The target is a bacterial DUF2132 domain-containing protein.

Target sequence, possibly a single domain: MEQNSKDPLHGKRLDAILEELVDYYHGFEELGKQINIRCFNENPSINSSLKFLRKTDWARKKVESLYLYVLRQKKKKGLL

Starting nanobody (VHH), numbered sequentially along the chain: QVQLVESGGGLVQAGGSLRLSCAASESISSFYRMGWFRQAPGPEREFVATIRISRDRTYYRNSVKGRFTISRDNAKNTVYLQMNNMKPEDTAVYYCAASRGPGGIRVRWFQYWGQGTQVTVSS

Folding the sequences together gives this model.
């Protein structure tokens, strides 16, 4: 869990985060290389991945951390 | 069954242009992603360009970026590949492909394929 007293993802919906990650990596194949979990690598879908992430705190934290990384990369490339 | 039909292939001189078309037998809005692949002599089809249908988001292999443009016309159920400044290394059979899911852009993620159209670039 994030130890920062300010959460940079406060109010950000998990489904929106996942959709943006899937778009950034051009699909679950590349996303699954970043976060090696079964729901990203075996018959992946947005709905099945959300179901798993909502009940699996460690996986959700990895997704949130990757999202913050992607935001930094977009700022470096001028895409934000 | 879904049918994809490519057209527009042929012989072109280096530096020239060709436009490929891929007509689908159903509404292309039913697909998540469509794209173009190509195969020169050798065992594998290589990625050329894709378009995410609902978001009009495109992605290109590096060697064609800036020269090739993928686009679509929903009313005609057709995806296009405009190929400019063509080079001999672009010579290949070009295949249209479609996917209903968000798995990725490798060949294995595409369920529907055209028969291919030959593109030959002479020097």
């Amino acid at each position: 869990m994030e130890q920062n007293s300010k959460d940079p993802l406060h109010g950000k919906r998990l489904d929106a985060i996942l959709e943006e990650l899937v778009d950034y990596y051009h699909g679950f194949e590349e996303l699954g290389k970043q976060i090696n979990i079964r729901c990203f690598n075996e018959n992946p879908s947005i709905n099945s991945s959300l179901k798993f992430l909502r009940k699996t705190d460690w996986a959700r934290k990895k997704v949130e951390s990757l999202y913050l990384y992607v935001l930094r990369q977009k700022k470096k490339k001028g895409l934000l | 069954q879904v049918q994809l039909v490519e057209s527009g292939g042929g012989l072109v001189q280096a530096g020239g242009s060709l436009r490929l078309s891929c007509a689908a037998s159903e509404s292309i809005s039913s697909f998540y992603r469509m794209g173009w692949f190509r195969q020169a002599p050798g065992p594998e089809r290589e990625f050329v360009a894709t378009i995410r249908i609902s978001r009009d988001r495109t992605y290109y292999r590096n060697s064609v970026k800036g020269r090739f443009t993928i686009s679509r016309d929903n009313a005609k159920n057709t995806v296009y590949l405009q190929m400019n400044n063509m080079k001999p290394e672009d010579t290949a059979v070009y295949y249209c492909a479609a996917s209903r899911g968000p798995g990725g852009i490798r060949v294995r993620w595409f369920q529907y394929w055209g028969q291919g159209t030959q593109v030959t670039v002479s020097s």

All structures and binding effects described here are computed, and none has been measured.

## Candidate 1

Consider Y to R at position 59 (CDR2) with W to F at position 109 (CDR3). Relative to the starting baseline, predicted affinity is sharply lowered, and both substitutions are discarded. The variant has no reliable pose. In the baseline, Y59 rests against target H26, while W109 lies against target E29 and hydrogen-bonds to it. Phenylalanine cannot donate that bond and arginine lacks an aromatic ring, so either could be responsible.

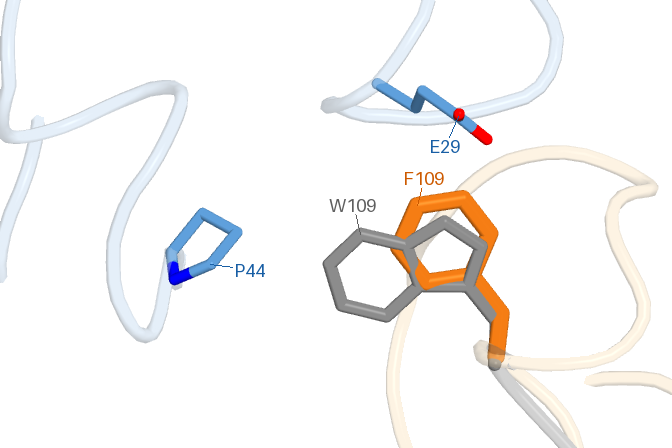
W to F at position 109 near target E29 and P44, overlaid on the baseline pose, with the old side chain gray, the new one orange and target residues blue. Throughout, dashed lines are the polar contacts of just the one model drawn; the description keeps to bonds found in a majority of the models.

## Candidate 2

Y to F at position 59 yields a binder predicted to grip about as firmly as the baseline, which is retained. F59 meets target H26 as tyrosine does, suggesting that the hydroxyl is dispensable. Binder R55 also gains a salt bridge to target E19, without evident benefit.

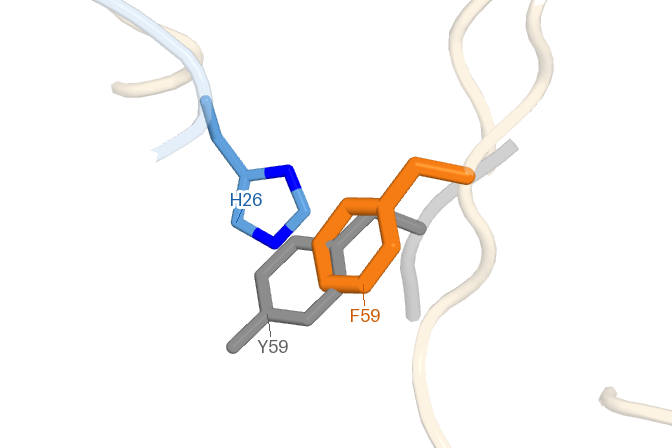
Y to F at position 59, beside target H26.

## Candidate 3

With Y to F at position 32 (CDR1), the modelled interaction is strengthened, and this candidate becomes the baseline. Both rings only graze target V22. Removing a hydroxyl may suit this nonpolar neighbor, but the contacts do not explain the gain.

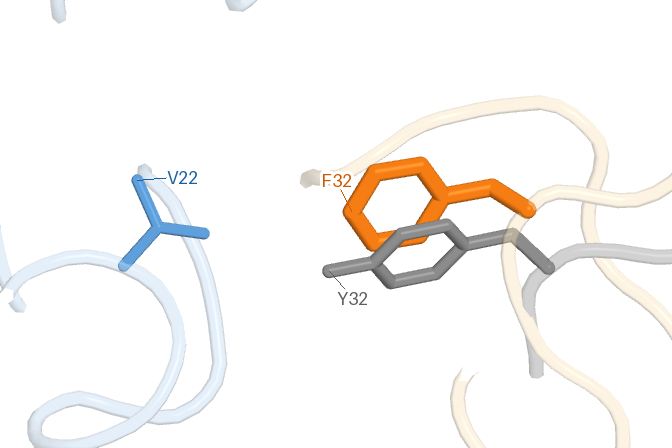
Y to F at position 32, near target V22.

## Candidate 4

Combining R to K at position 57 (CDR2) with I to S at position 105 (CDR3) seems to hurt predicted binding badly, and neither is kept. The variant cannot be placed with confidence. In the baseline, R57 lies against target D23, close to the like-charged target K74, and I105 leans on target H26. Lysine retains the charge with a different shape, while serine gives up nonpolar bulk; their effects cannot be separated.

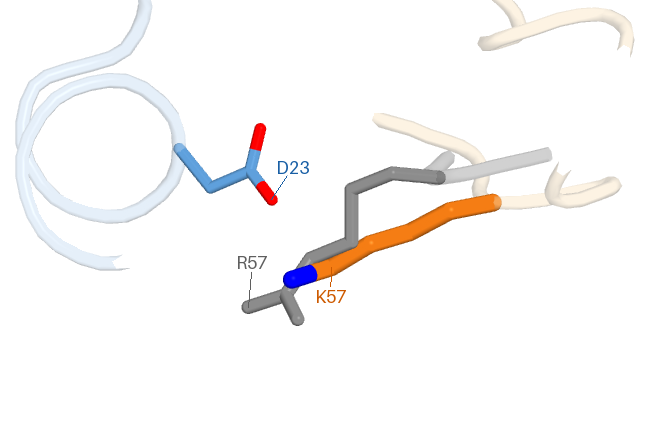
R to K at position 57, with target D23.

## Candidate 5

Consider P to G at position 102 with R to K at position 106, both in CDR3. Predicted affinity falls, so the baseline stands. G102 keeps the backbone hydrogen bond to target F28 but loses proline's packing against it, and binder G103 loses its own backbone bond to F28. K106, like arginine, forms a salt bridge with target E29 near the positive target K33. A looser loop is a plausible cause, although neither substitution is tested alone.

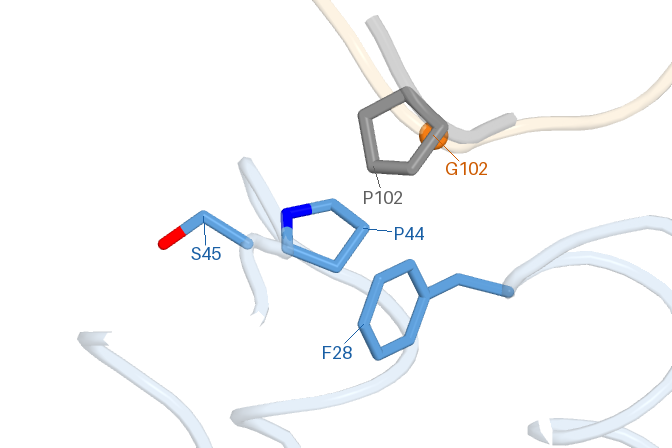
P to G at position 102, with target F28, P44 and S45.

## Candidate 6

R to G at position 52 (CDR2) and G to V at position 104 (CDR3) yield a binder expected to grip far less firmly, and both are dropped. No dependable pose emerges. Glycine cannot replace the salt bridges from R52 to target E19 and D23. G104 only brushes target H26 and G27, but a branched valine could crowd them or strain the loop.

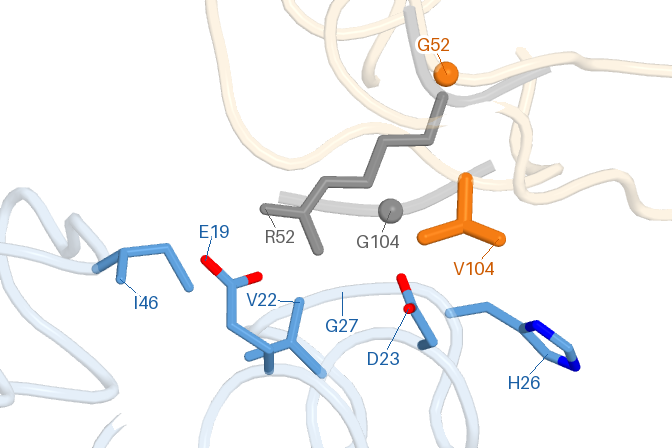
R to G at position 52 and G to V at position 104, overlaid on the baseline pose, with target E19, V22, D23, H26, G27 and I46.

## Candidate 7

With I to A at position 105, the computed interaction is greatly weakened, and isoleucine stays. I105 sits against target H26, which alanine scarcely reaches. This single substitution suggests that nonpolar bulk is needed here, consistent with the result for the serine-containing candidate 4.

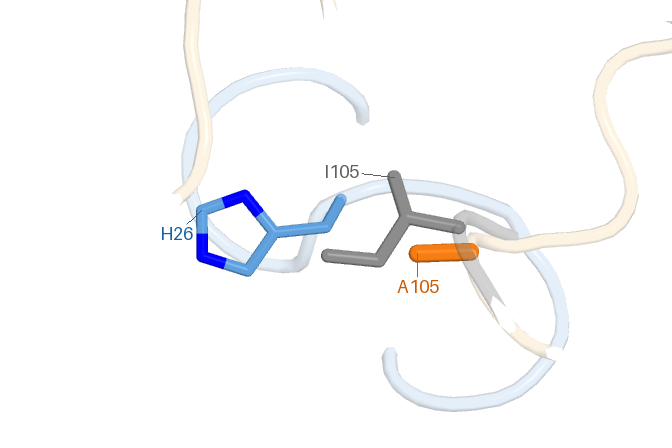
I to A at position 105, beside target H26.

## Candidate 8

Pairing R to K at position 52 with P to V at position 102 appears very damaging to predicted binding, and the baseline is unchanged. The pose is uncertain. Lysine may not span target E19 and D23 as arginine's broad guanidinium group does. Alternatively, valine may disturb the backbone bond and packing that P102 makes with target F28.

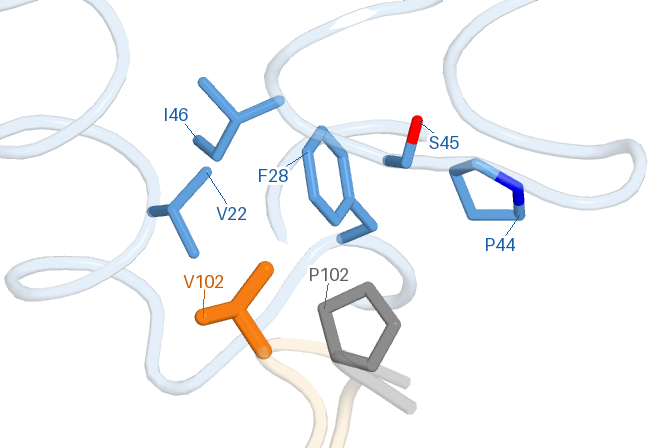
P to V at position 102, with target V22, F28 and P44 to I46.

## Candidate 9

Consider R to D at position 108 (CDR3). Predicted affinity drops steeply, no trustworthy pose is found, and arginine is retained. R108 forms a salt bridge with target E29. Aspartate probably replaces that attraction with repulsion.

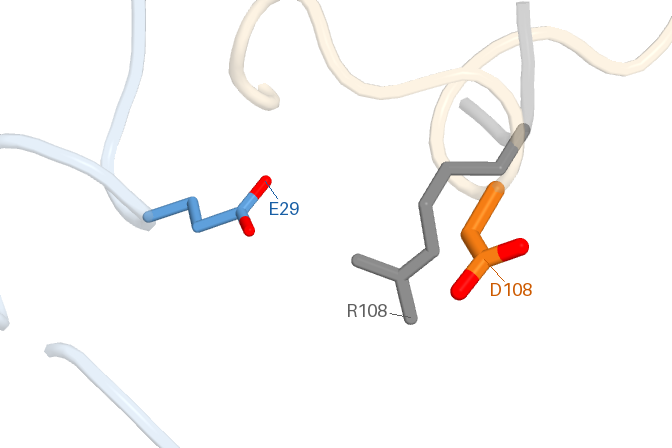
R to D at position 108, with target E29.

## Candidate 10

R to N at position 55 (CDR2) and P to N at position 102 give a binder predicted to hold the target much less firmly, and neither is adopted. Its placement is unresolved. R55 lies along target E19 and pairs with target D23, a salt bridge that neutral asparagine cannot form. Position 102 also loses the proline ring that meets target F28, so the cause remains ambiguous.

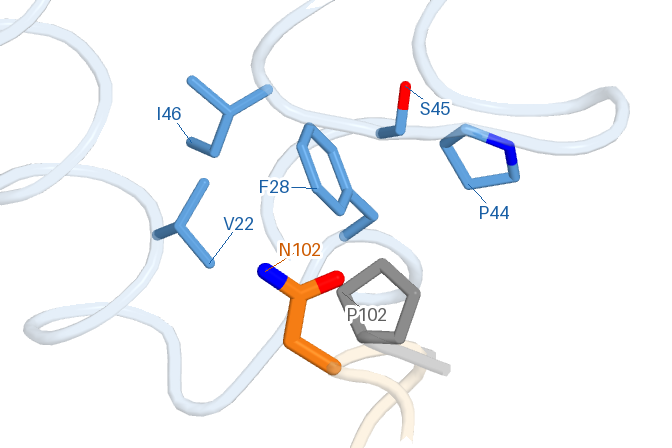
P to N at position 102, with target V22, F28 and P44 to I46.

## Candidate 11

With G to S at position 101 (CDR3) and P to Q at position 102, the predicted interaction is strengthened, and both enter the baseline. Position 101 makes no persistent target contact before or after. Q102 preserves proline's backbone bond and packing with target F28, and adds contact with target S45 and a hydrogen bond to the backbone of target I46. Binder R33 also gains a bond to the backbone of target H26. Glutamine's reach and polar tip offer a plausible explanation, though serine may help shape the loop.

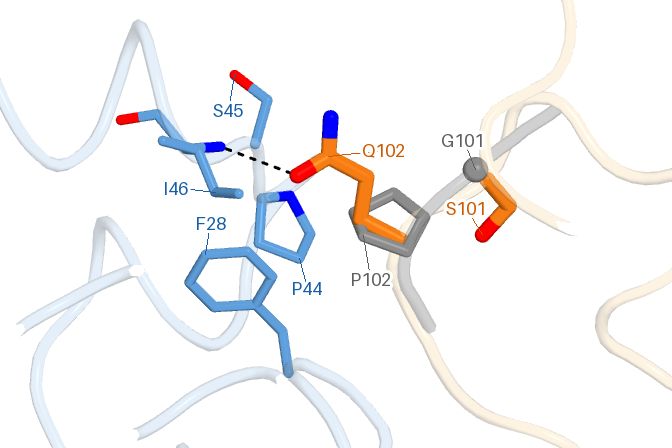
G to S at position 101 and P to Q at position 102, with target F28 and P44 to I46.

## Candidate 12

G to K at position 103 (CDR3) together with R to K at position 106 seems to help predicted binding, and both are carried forward. K103 keeps glycine's backbone bonds to target F28 and E29 and adds packing against target P44, as its long aliphatic stem allows. K106 maintains the salt bridge to target E29, though near the like-charged target K33. Binder F32 now meets target I46, while binder R33 loses its bond to H26. The added packing may underlie the gain, but neither lysine is isolated.

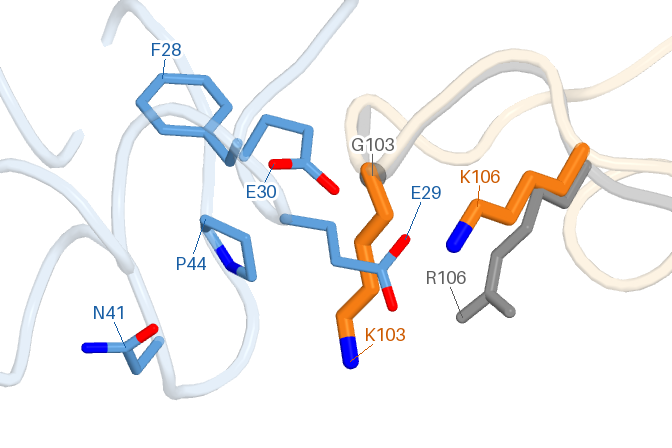
G to K at position 103 and R to K at position 106, with target F28, E29, E30, N41 and P44.

## Candidate 13

Consider the reversions Q to P at position 102 and K to G at position 103. Predicted affinity is lowered, so Q102 and K103 remain. The backbone bonds to target F28 and E29 survive, but the contacts with target P44, S45 and I46 disappear, including that of binder F32. Since S101 and K106 are still present, the result supports a joint contribution from Q102 and K103.

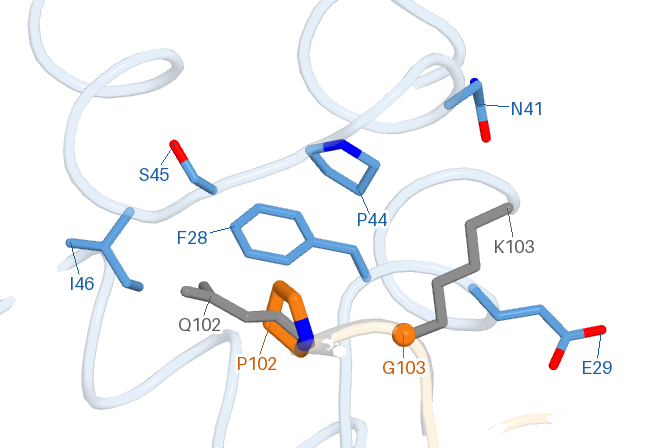
Q to P at position 102 and K to G at position 103, with target F28, E29, N41 and P44 to I46.

## Candidate 14

R to D at position 55 yields a binder with a far weaker predicted grip, and it is set aside. R55 forms salt bridges with both target E19 and D23 in this baseline, whereas the variant has no credible pose. A carboxylate facing two acidic residues is likely to be repelled.

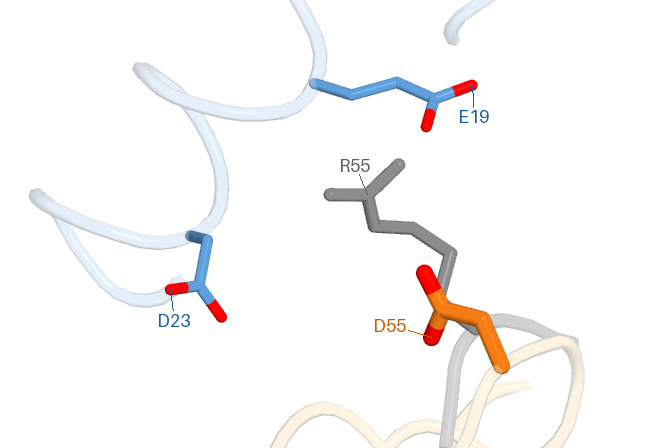
R to D at position 55, with target E19 and D23.

## Candidate 15

With R to I at position 55, the modelled interaction is severely weakened, and arginine again stays. Isoleucine still lies against target E19 but forms neither salt bridge. Together with the aspartate and asparagine variants, this suggests that the position needs positive charge and that packing alone is insufficient.

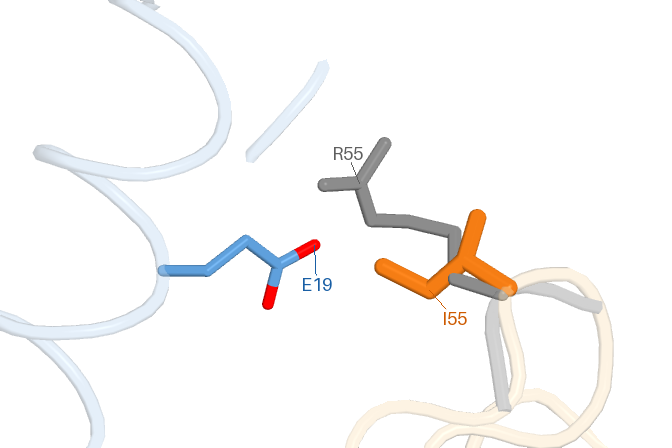
R to I at position 55 beside target E19, with the baseline binder overlaid on the new pose.

## Candidate 16

R to Q at position 33 (CDR1) with W to E at position 109 appears to hurt predicted binding greatly, and both are rejected. No pose is well supported. Binder R33 only skims target H26 and G27, whereas W109 provides packing and a hydrogen bond to target E29. An acid beside E29 is the likelier culprit, but a role for R33 is not excluded.

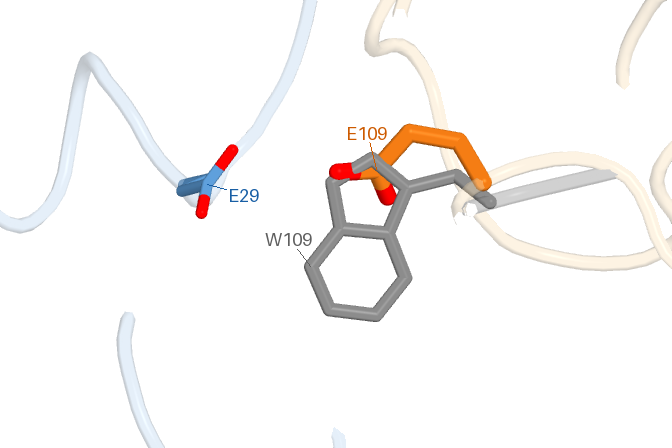
W to E at position 109 near target E29, overlaid on the baseline pose.

## Final design and target preferences

Candidate 12 is the best design overall, with a confidently modelled interface and much stronger predicted binding than the starting nanobody. It carries F32, S101, Q102, K103 and K106.

Final sequence: QVQLVESGGGLVQAGGSLRLSCAASESISSFFRMGWFRQAPGPEREFVATIRISRDRTYYRNSVKGRFTISRDNAKNTVYLQMNNMKPEDTAVYYCAASRSQKGIKVRWFQYWGQGTQVTVSS

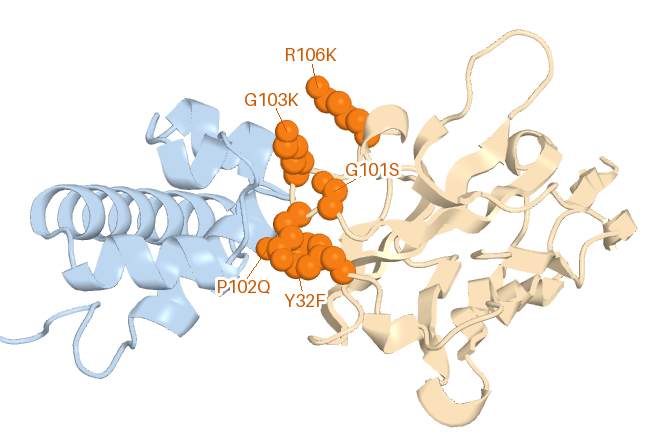
The final complex, with the target pale blue, the binder pale orange and side chains that differ from the start as orange spheres.

The predictions favor positive charge at two acidic, helical sites on the target. E19 and D23 are met by binder R52, R55 and R57, and E29 by binder K106 and R108, with W109 adding packing and a hydrogen bond. The evidence is clearest for R55 and R108, the only ones among these changed singly.

Between these sites, the target's loop residue H26 favors a bulky nonpolar side chain at binder position 105 and accepts either tyrosine or phenylalanine at 59. Binder positions 102 and 103 hold the target backbone at F28 and E29, and fare best as glutamine and lysine, long side chains that also reach target P44 to I46. Phenylalanine is preferred to tyrosine at binder position 32.

The predictions argue against acids facing target E19, D23 or E29, against neutralizing binder R55, and against shrinking I105. Replacing binder R33, R52, R57, G104 or W109, or placing glycine, valine or asparagine at 102, also looks unfavorable, though that evidence comes only from paired substitutions.